# Substitutions in a minibinder against an archaeal DRTGG domain protein

The surface this binder covers, on a DRTGG domain protein from Archaea, is mostly helical. It combines exposed isoleucines, valines and alanines with a short histidine-bearing loop and several charged side chains. The binder has 93 residues and meets this surface mainly with its second and third helices.

Target sequence: MRDYETMLGEIFGLDAICCIYEYPEPVTLSNFMNKIGASAVFGNIDISIYGYTIIDSAKAIIELHPDQFQKIYGRSTARALIFTGVTSGKSAMVAVRVTNLKPGAVVLQGLNASDVDPVAVRIAEIENIPLLTTPISSEEITTVLNIR

Starting binder sequence: KKKREKILKKLMKIVFDILGISEEDDKEFIKLFKKALNLVIESYFSSSDSDSSLKDLRFKIRQVVYYFNDDSEEAEKKTEEIYSKAKKVLKNN

Backbone model:
């Protein structure tokens, strides 16, 4: 186990869920954003998160059942959902809209703010969820978050 | 297998008709949705727990409805309309 970061458990039977990580102590969203090179498109980033979950957006559309969607939250819904393989963030935010449990923040990997679909931003506003983007690759995210 | 392809076509027609959309509205999302729906159909006919498959069917329908509809009241109505018809297609086969 690495120092303060609890390493990923295996994602059993769910290819869409790359990893679920629980912080031993809460991390400010600002520090998390700095680590992954993220910028805010919407929302109040003056919050803390207890973990993150990395989700392949296309596989989530195909694979995730309602009960399995609960599993993406690990021990706390106060976490960042990092969607990879996104093109505009629309499908990712629709998935958030239609589920009961809501994350502390959403990260759209591989996008700049100008790439985000207006519908995704409107959903973030409706749900009052910070919406973030990072232009770095999914491989680079796993590197900076110390994921194997 | 040919039966499941006919069922998928029927379900997609119901979705397209009620939402007033076509594949051209978002080819990539519709492609992913078709794959999701096909897996639900496979689960429905291969599983002893058809109620679980029907819950997943409703969830996938709700996703496509909200993808194309801004108003939550209208989206919920269309979800129920599509789900009701889709459920009949599955139960009649």
């Amino acid at each position: 186990m690495r120092d303060y970061e609890t390493m990923l458990g295996e994602i059993f039977g769910l290819d869409a869920i790359c990893c679920i990580y629980e912080y031993p102590e809460p991390v400010t969203l600002s520090n998390f954003m700095n680590k992954i090179g993220a910028s805010a498109v919407f929302g109040n980033i003056d919050i803390s998160i207890y973990g993150y979950t990395i989700i392949d957006s296309a596989k989530a559309i195909i694979e995730l059942h309602p009960d399995q969607f609960q599993k993406i939250y690990g021990r706390s819904t106060a976490r960042a959902l990092i969607f990879t393989g996104v093109t505009s963030g629309k499908s990712a935010m629709v998935a958030v809209r239609v589920t009961n449990l809501k994350p502390g923040a959403v990260v759209l990997q591989g996008l700049n703010a100008s790439d985000v679909d207006p519908v995704a931003v409107r959903i973030a506003e409706i749900e009052n969820i910070p919406l973030l983007t990072t232009p770095i690759s999914s491989e680079e995210i796993t590197t900076v978050l110390n994921i194997r | 297998k040919k039966k499941r392809e006919k069922i998928l076509k029927k379900l997609m027609k119901i979705v397209f008709d009620i939402l007033g959309i076509s594949e051209e509205d978002d080819k990539e999302f519709i492609k992913l949705f078709k794959k999701a729906l096909n897996l639900v159909i496979e689960s429905y006919f291969s599983s002893s727990d058809s109620d679980s498959s029907l819950k997943d069917l409703r969830f996938k329908i709700r996703q496509v409805v909200y993808y194309f509809n801004d108003d939550s009241e209208e989206a919920e109505k269309k979800t129920e309309e599509i789900y009701s018809k889709a459920k009949k297609v599955l139960k009649n086969n």

All structures and binding changes here are computed, not measured in the lab. Each trial makes substitutions in the binder and is compared with the baseline, the best design up to that point.

## Trial 1: K35R/Q63E/Y66H

In binder helix 2, K35 rests against target I62. In helix 3, Q63 grazes target V94, A95 and V98, while Y66 lies against target R97 and V98. In a word, the prediction for K35R/Q63E/Y66H is worse.

R35 and E63 keep the old contacts, and binder K60 gains a hydrogen bond to the backbone of target A60, but H66 loses target R97. The smaller ring may cover this patch less well, though the new negative charge beside nonpolar residues could also matter.

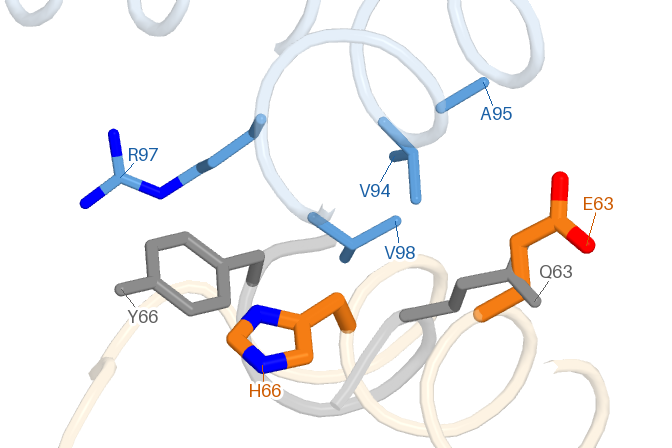
Y66H and Q63E near target V94, A95, R97 and V98, with old side chains gray, new ones orange and target residues blue. Throughout, dashed lines are the polar contacts of just the one model drawn; the text counts only contacts that most of the models share.

## Trial 2: F29Q/L32R/K60Q

In helix 2, F29 contacts target I61 and S91, and L32 covers target A58, I61 and I62. In helix 3, K60 hydrogen-bonds to the target backbone at I61 and L64. Introducing F29Q/L32R/K60Q greatly decreases predicted affinity.

Q29 trades its packing for a hydrogen bond to target S91, while R32 and Q60 only brush the target. Polar groups probably suit the isoleucine patch poorly, but that cost cannot be separated from losing the lysine's bonds.

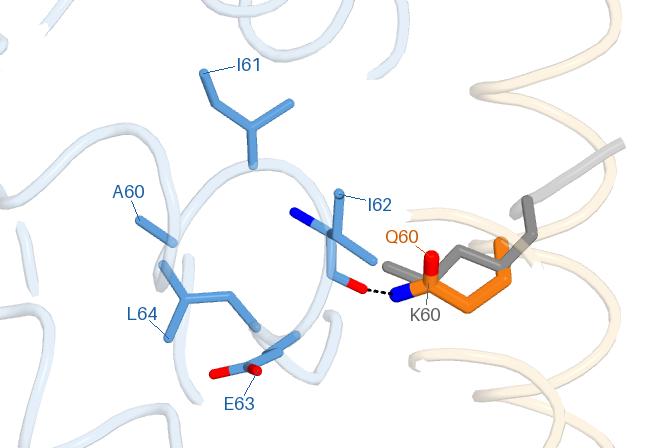
K60Q beside the target stretch from A60 to L64.

## Trial 3: D56E/K60Y/Y66L

All three positions lie in helix 3. D56 touches and hydrogen-bonds to target H65, K60 bonds to the target backbone, and Y66 covers target R97 and V98. The binder with D56E/K60Y/Y66L is expected to bind far less avidly than the baseline.

This variant cannot be placed reliably on the target, so there are no new contacts to explain the result.

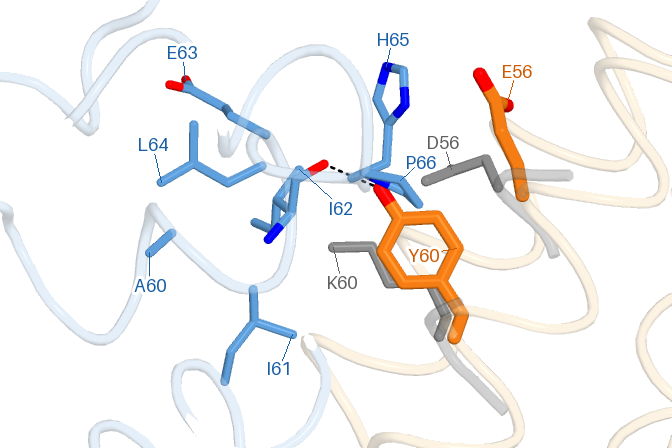
K60Y and D56E with target residues A60 through P66.

## Trial 4: A36N/D56H/K60Y

A36, in helix 2, lightly touches target I61 and I62. Binder D56 engages target H65, and K60 the backbone of target I61 and L64. If we introduce A36N/D56H/K60Y, we see much looser predicted binding.

The binder shifts. N36 finds no stable partner, H56 bonds to target H65 and touches P66, and Y60 leans on target H65 without the backbone bonds. Binder S72 gains a hydrogen bond to target R97, but binder F29 and L32 lose packing. A bulky tyrosine plausibly cannot replace lysine's ammonium group at the backbone carbonyls, although the other substitutions may contribute.

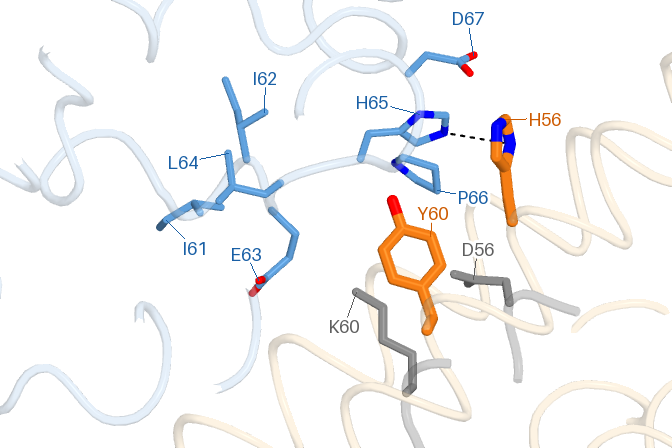
K60Y and D56H with target residues I61 through D67.

## Trial 5: D56E

D56 sits against target H65 and hydrogen-bonds to it. Glutamate keeps the charge and adds one methylene group. The computed result for D56E is essentially unaltered binding.

E56 still touches target H65 but loses the hydrogen bond, which suggests that this bond contributes little. The baseline keeps D56.

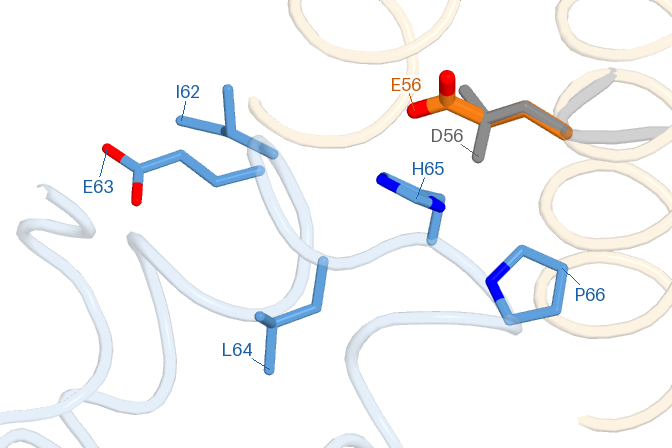
D56E beside target H65 and its neighbors L64 and P66.

## Trial 6: D56E/F59Y/K60R

F59, in helix 3, nestles against target P66, V98 and T99. Nearby, binder D56 meets target H65, and K60 bonds to the target backbone. Summed up in a word, the forecast for D56E/F59Y/K60R is worse.

E56 again only touches target H65. Y59 bonds to the backbone of target L64 and contacts L64, H65, P66 and V98, but leaves T99. R60 keeps the lysine's bonds and adds one to the backbone of target I62. Since D56E alone is neutral, the cost probably involves F59Y, K60R or both. Extra hydrogen bonds need not help, because polar groups must give up water to form them.

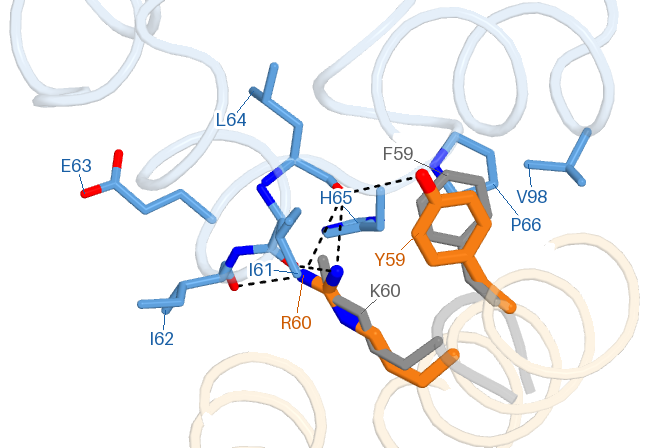
F59Y and K60R among target I61, I62, L64, H65, P66 and V98.

## Trial 7: L32I

L32 covers the nonpolar patch of target A58, I61 and I62. Isoleucine is the same size but branches closer to the backbone. Introducing L32I increases predicted affinity, and this design becomes the baseline.

I32 touches the same residues, and the differences appear elsewhere. Binder L39 now meets target I62, and binder S52 hydrogen-bonds to target H65. Binder F29 loses target I61, and D56 loses its bond to target H65. The altered shape may seat the binder a little differently, to the benefit of other positions.

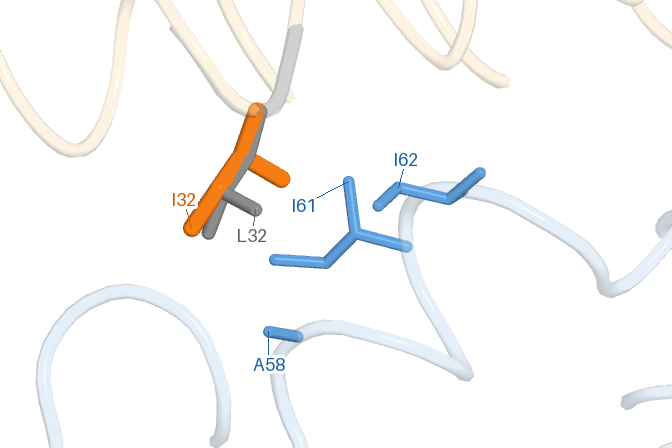
L32I against target A58, I61 and I62.

## Trial 8: K55E

K55, in helix 3, lies along target H65 and P66 and forms a salt bridge with target D67. The binder with K55E is predicted to bind about as avidly as the baseline.

E55 puts a negative charge near the negative target D67, so the contacts alone do not explain this tolerance. Water may screen the charges here. K55 stays.

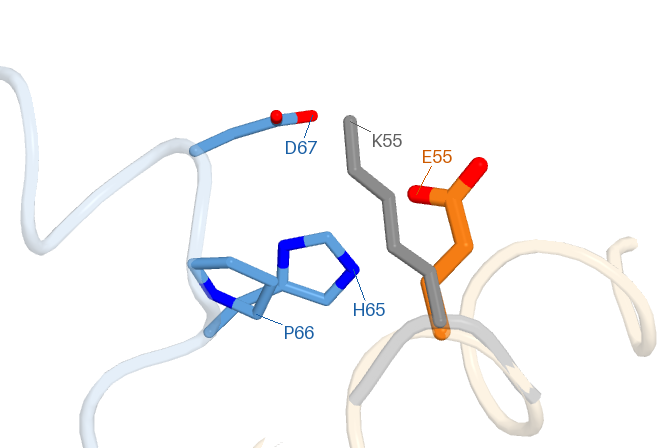
K55E near target H65, P66 and D67.

## Trial 9: D56T/K60E/Y67H

Along helix 3, D56 touches target H65 and P66, and K60 bonds to the target backbone. Y67 covers target K90, S91 and V94, and its own backbone bonds to K90. With D56T/K60E/Y67H, we see far looser binding in the prediction.

T56 and E60 make only glancing contact. H67 keeps its interactions with target K90 but loses S91 and V94, and binder K55 loses its packing and salt bridge. Glutamate cannot donate hydrogen bonds to carbonyls, so K60E is a likely contributor, though it is not isolated.

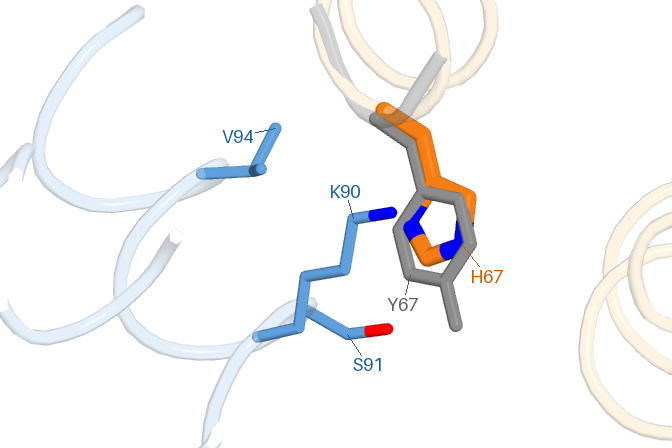
Y67H beside target K90, S91 and V94.

## Trial 10: I32A

I32 spans target A58, I61 and I62, and alanine trims it to a methyl group. The computed result for I32A is impaired binding.

A32 reaches only target I61. Binder F29 regains that same residue, but the contacts that binder L39 and S52 acquired with L32I disappear. Position 32 appears to need both nonpolar bulk and a suitable shape.

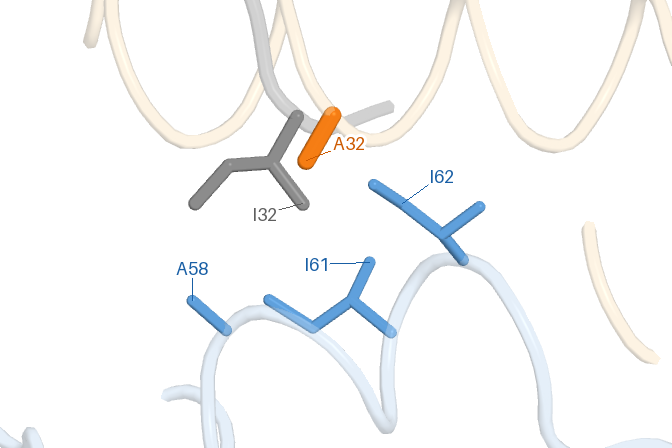
I32A against target A58, I61 and I62.

## Trial 11: A36L

In the current baseline, A36 sits against target I61 and I62. Leucine is also nonpolar but considerably larger. Put briefly, the prediction for A36L is much worse.

L36 touches both isoleucines, but binder I32 loses target A58 and I61, and binder F29 loses target S91. The larger side chain probably props helix 2 away from the surface. A need for a small residue would also fit the trial containing A36N.

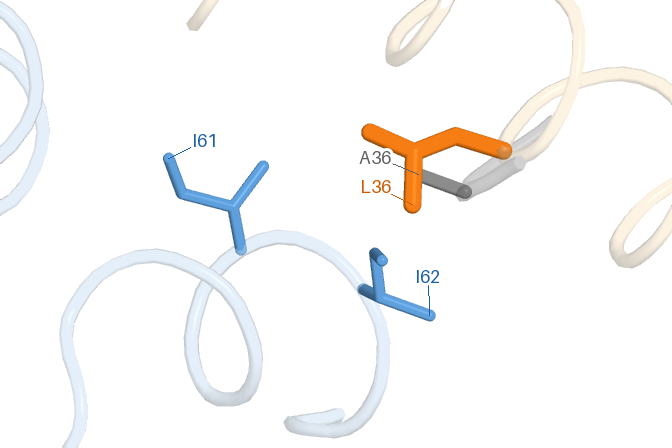
A36L against target I61 and I62.

## Trial 12: L39H/S48T/D70E

L39, in helix 2, touches target I62. S48 lies in a loop without lasting target contact, and D70, in another loop, rests on target R122 and forms a salt bridge with it. Introducing L39H/S48T/D70E raises predicted affinity, and all three join L32I in the baseline.

H39 still touches target I62, bonds to its backbone and reaches target E63. E70 keeps the salt bridge, touches target V119 and bonds through its own backbone to target R97. T48 has no consistent partner. The gain plausibly comes from H39, E70 or both, which add interactions while preserving key old ones, but neither is tested alone.

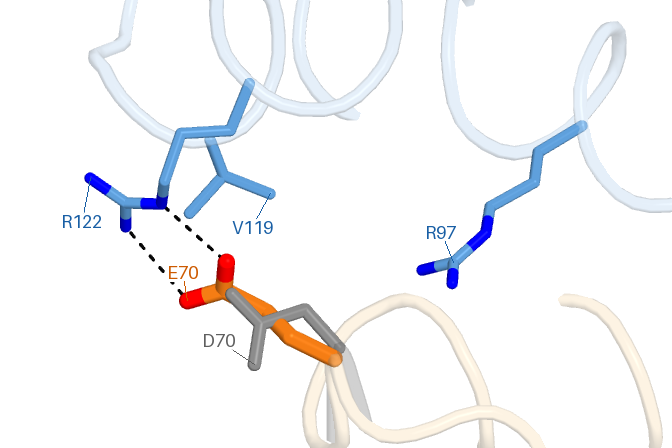
D70E near target R97, V119 and R122.

## Trial 13: S52N

S52, in helix 3, hydrogen-bonds to target H65 through both backbone and side chain. If we introduce S52N, predicted binding holds roughly steady.

N52 preserves these bonds and adds packing against target H65. Either small polar residue seems able to do the job, and the baseline keeps S52.

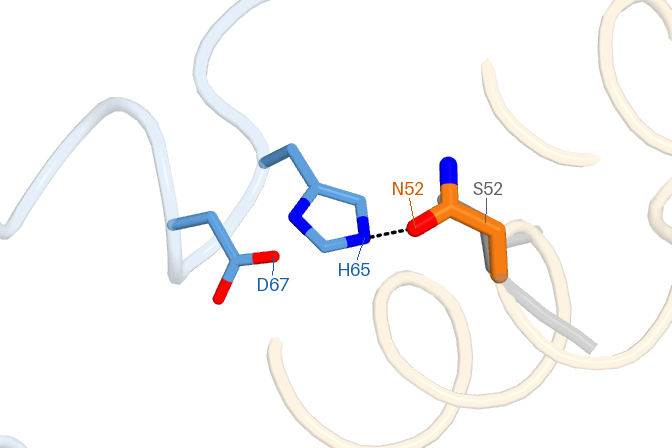
S52N near target H65 and D67.

## Trial 14: K55E

In the updated baseline, K55 still lies against target H65 and P66 and pairs with target D67. The binder with K55E is expected to bind about as avidly as this baseline.

E55 again sits near the like charge of target D67. Similar results in two backgrounds suggest that the salt bridge adds little. K55 is retained.

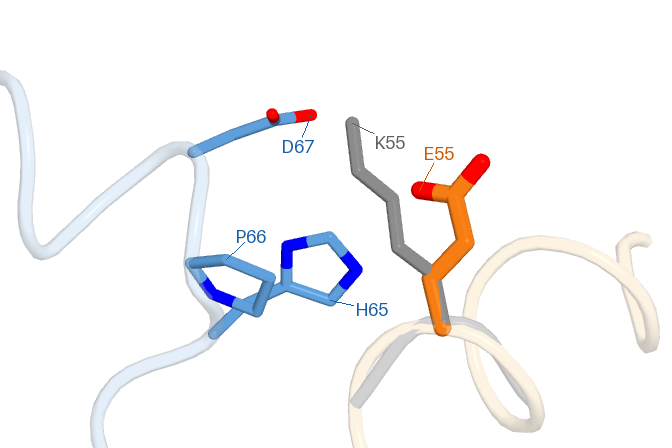
K55E beside target H65, P66 and D67.

## Trial 15: I32L/D56V/E70V

I32 covers target A58, I61 and I62, D56 touches target H65 and P66, and E70 engages target R97, V119 and R122. The computed result for I32L/D56V/E70V is severely impaired binding.

L32 keeps the same partners, V56 retains only target H65, and V70 only target V119. Binder F29 regains target I61, but A36 loses it, and H39 loses its hold on target I62. Reversing L32I and removing the salt bridge probably both hurt, though the share of each substitution is unknown.

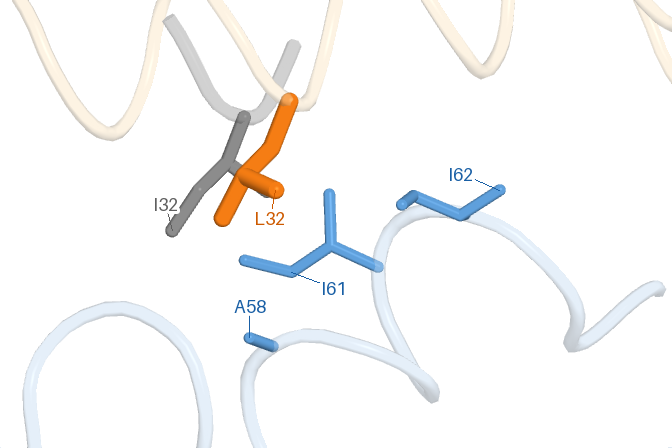
I32L against target A58, I61 and I62.

## The final design

The best design comes from trial 12. It carries L32I/L39H/S48T/D70E and is predicted to bind better than the start, with a confidently modelled interface.

Final binder sequence: KKKREKILKKLMKIVFDILGISEEDDKEFIKIFKKALNHVIESYFSSTDSDSSLKDLRFKIRQVVYYFNEDSEEAEKKTEEIYSKAKKVLKNN

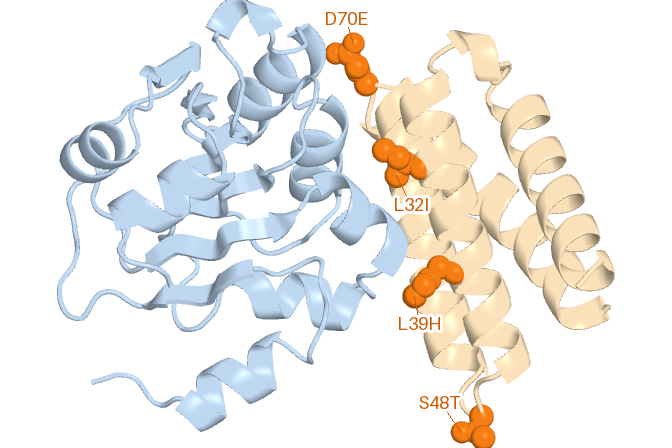
The final complex, with the target pale blue, the binder pale orange and side chains that differ from the start as orange spheres.

## What this target wants from a binder

Against target A58, I61 and I62, the predictions favor a closely fitted nonpolar face on binder helix 2, with isoleucine at 32 and a small alanine at 36. Single substitutions support both choices.

On binder helix 3, they favor K60 donating hydrogen bonds to the target backbone, and aromatic F59, Y66 and Y67 covering the surface around target V94 and V98. They also favor binder H39 bonding to the backbone of target I62, and an acidic E70 pairing with target R122. These preferences come from combined substitutions and are less certain individually.

The predictions tolerate S52N, K55E and D56E, near target H65 and D67. They disfavor added bulk at binder position 36, trimming position 32, and combinations that make 29 and 32 polar, replace K60, shrink the tyrosines or remove the charge at 70.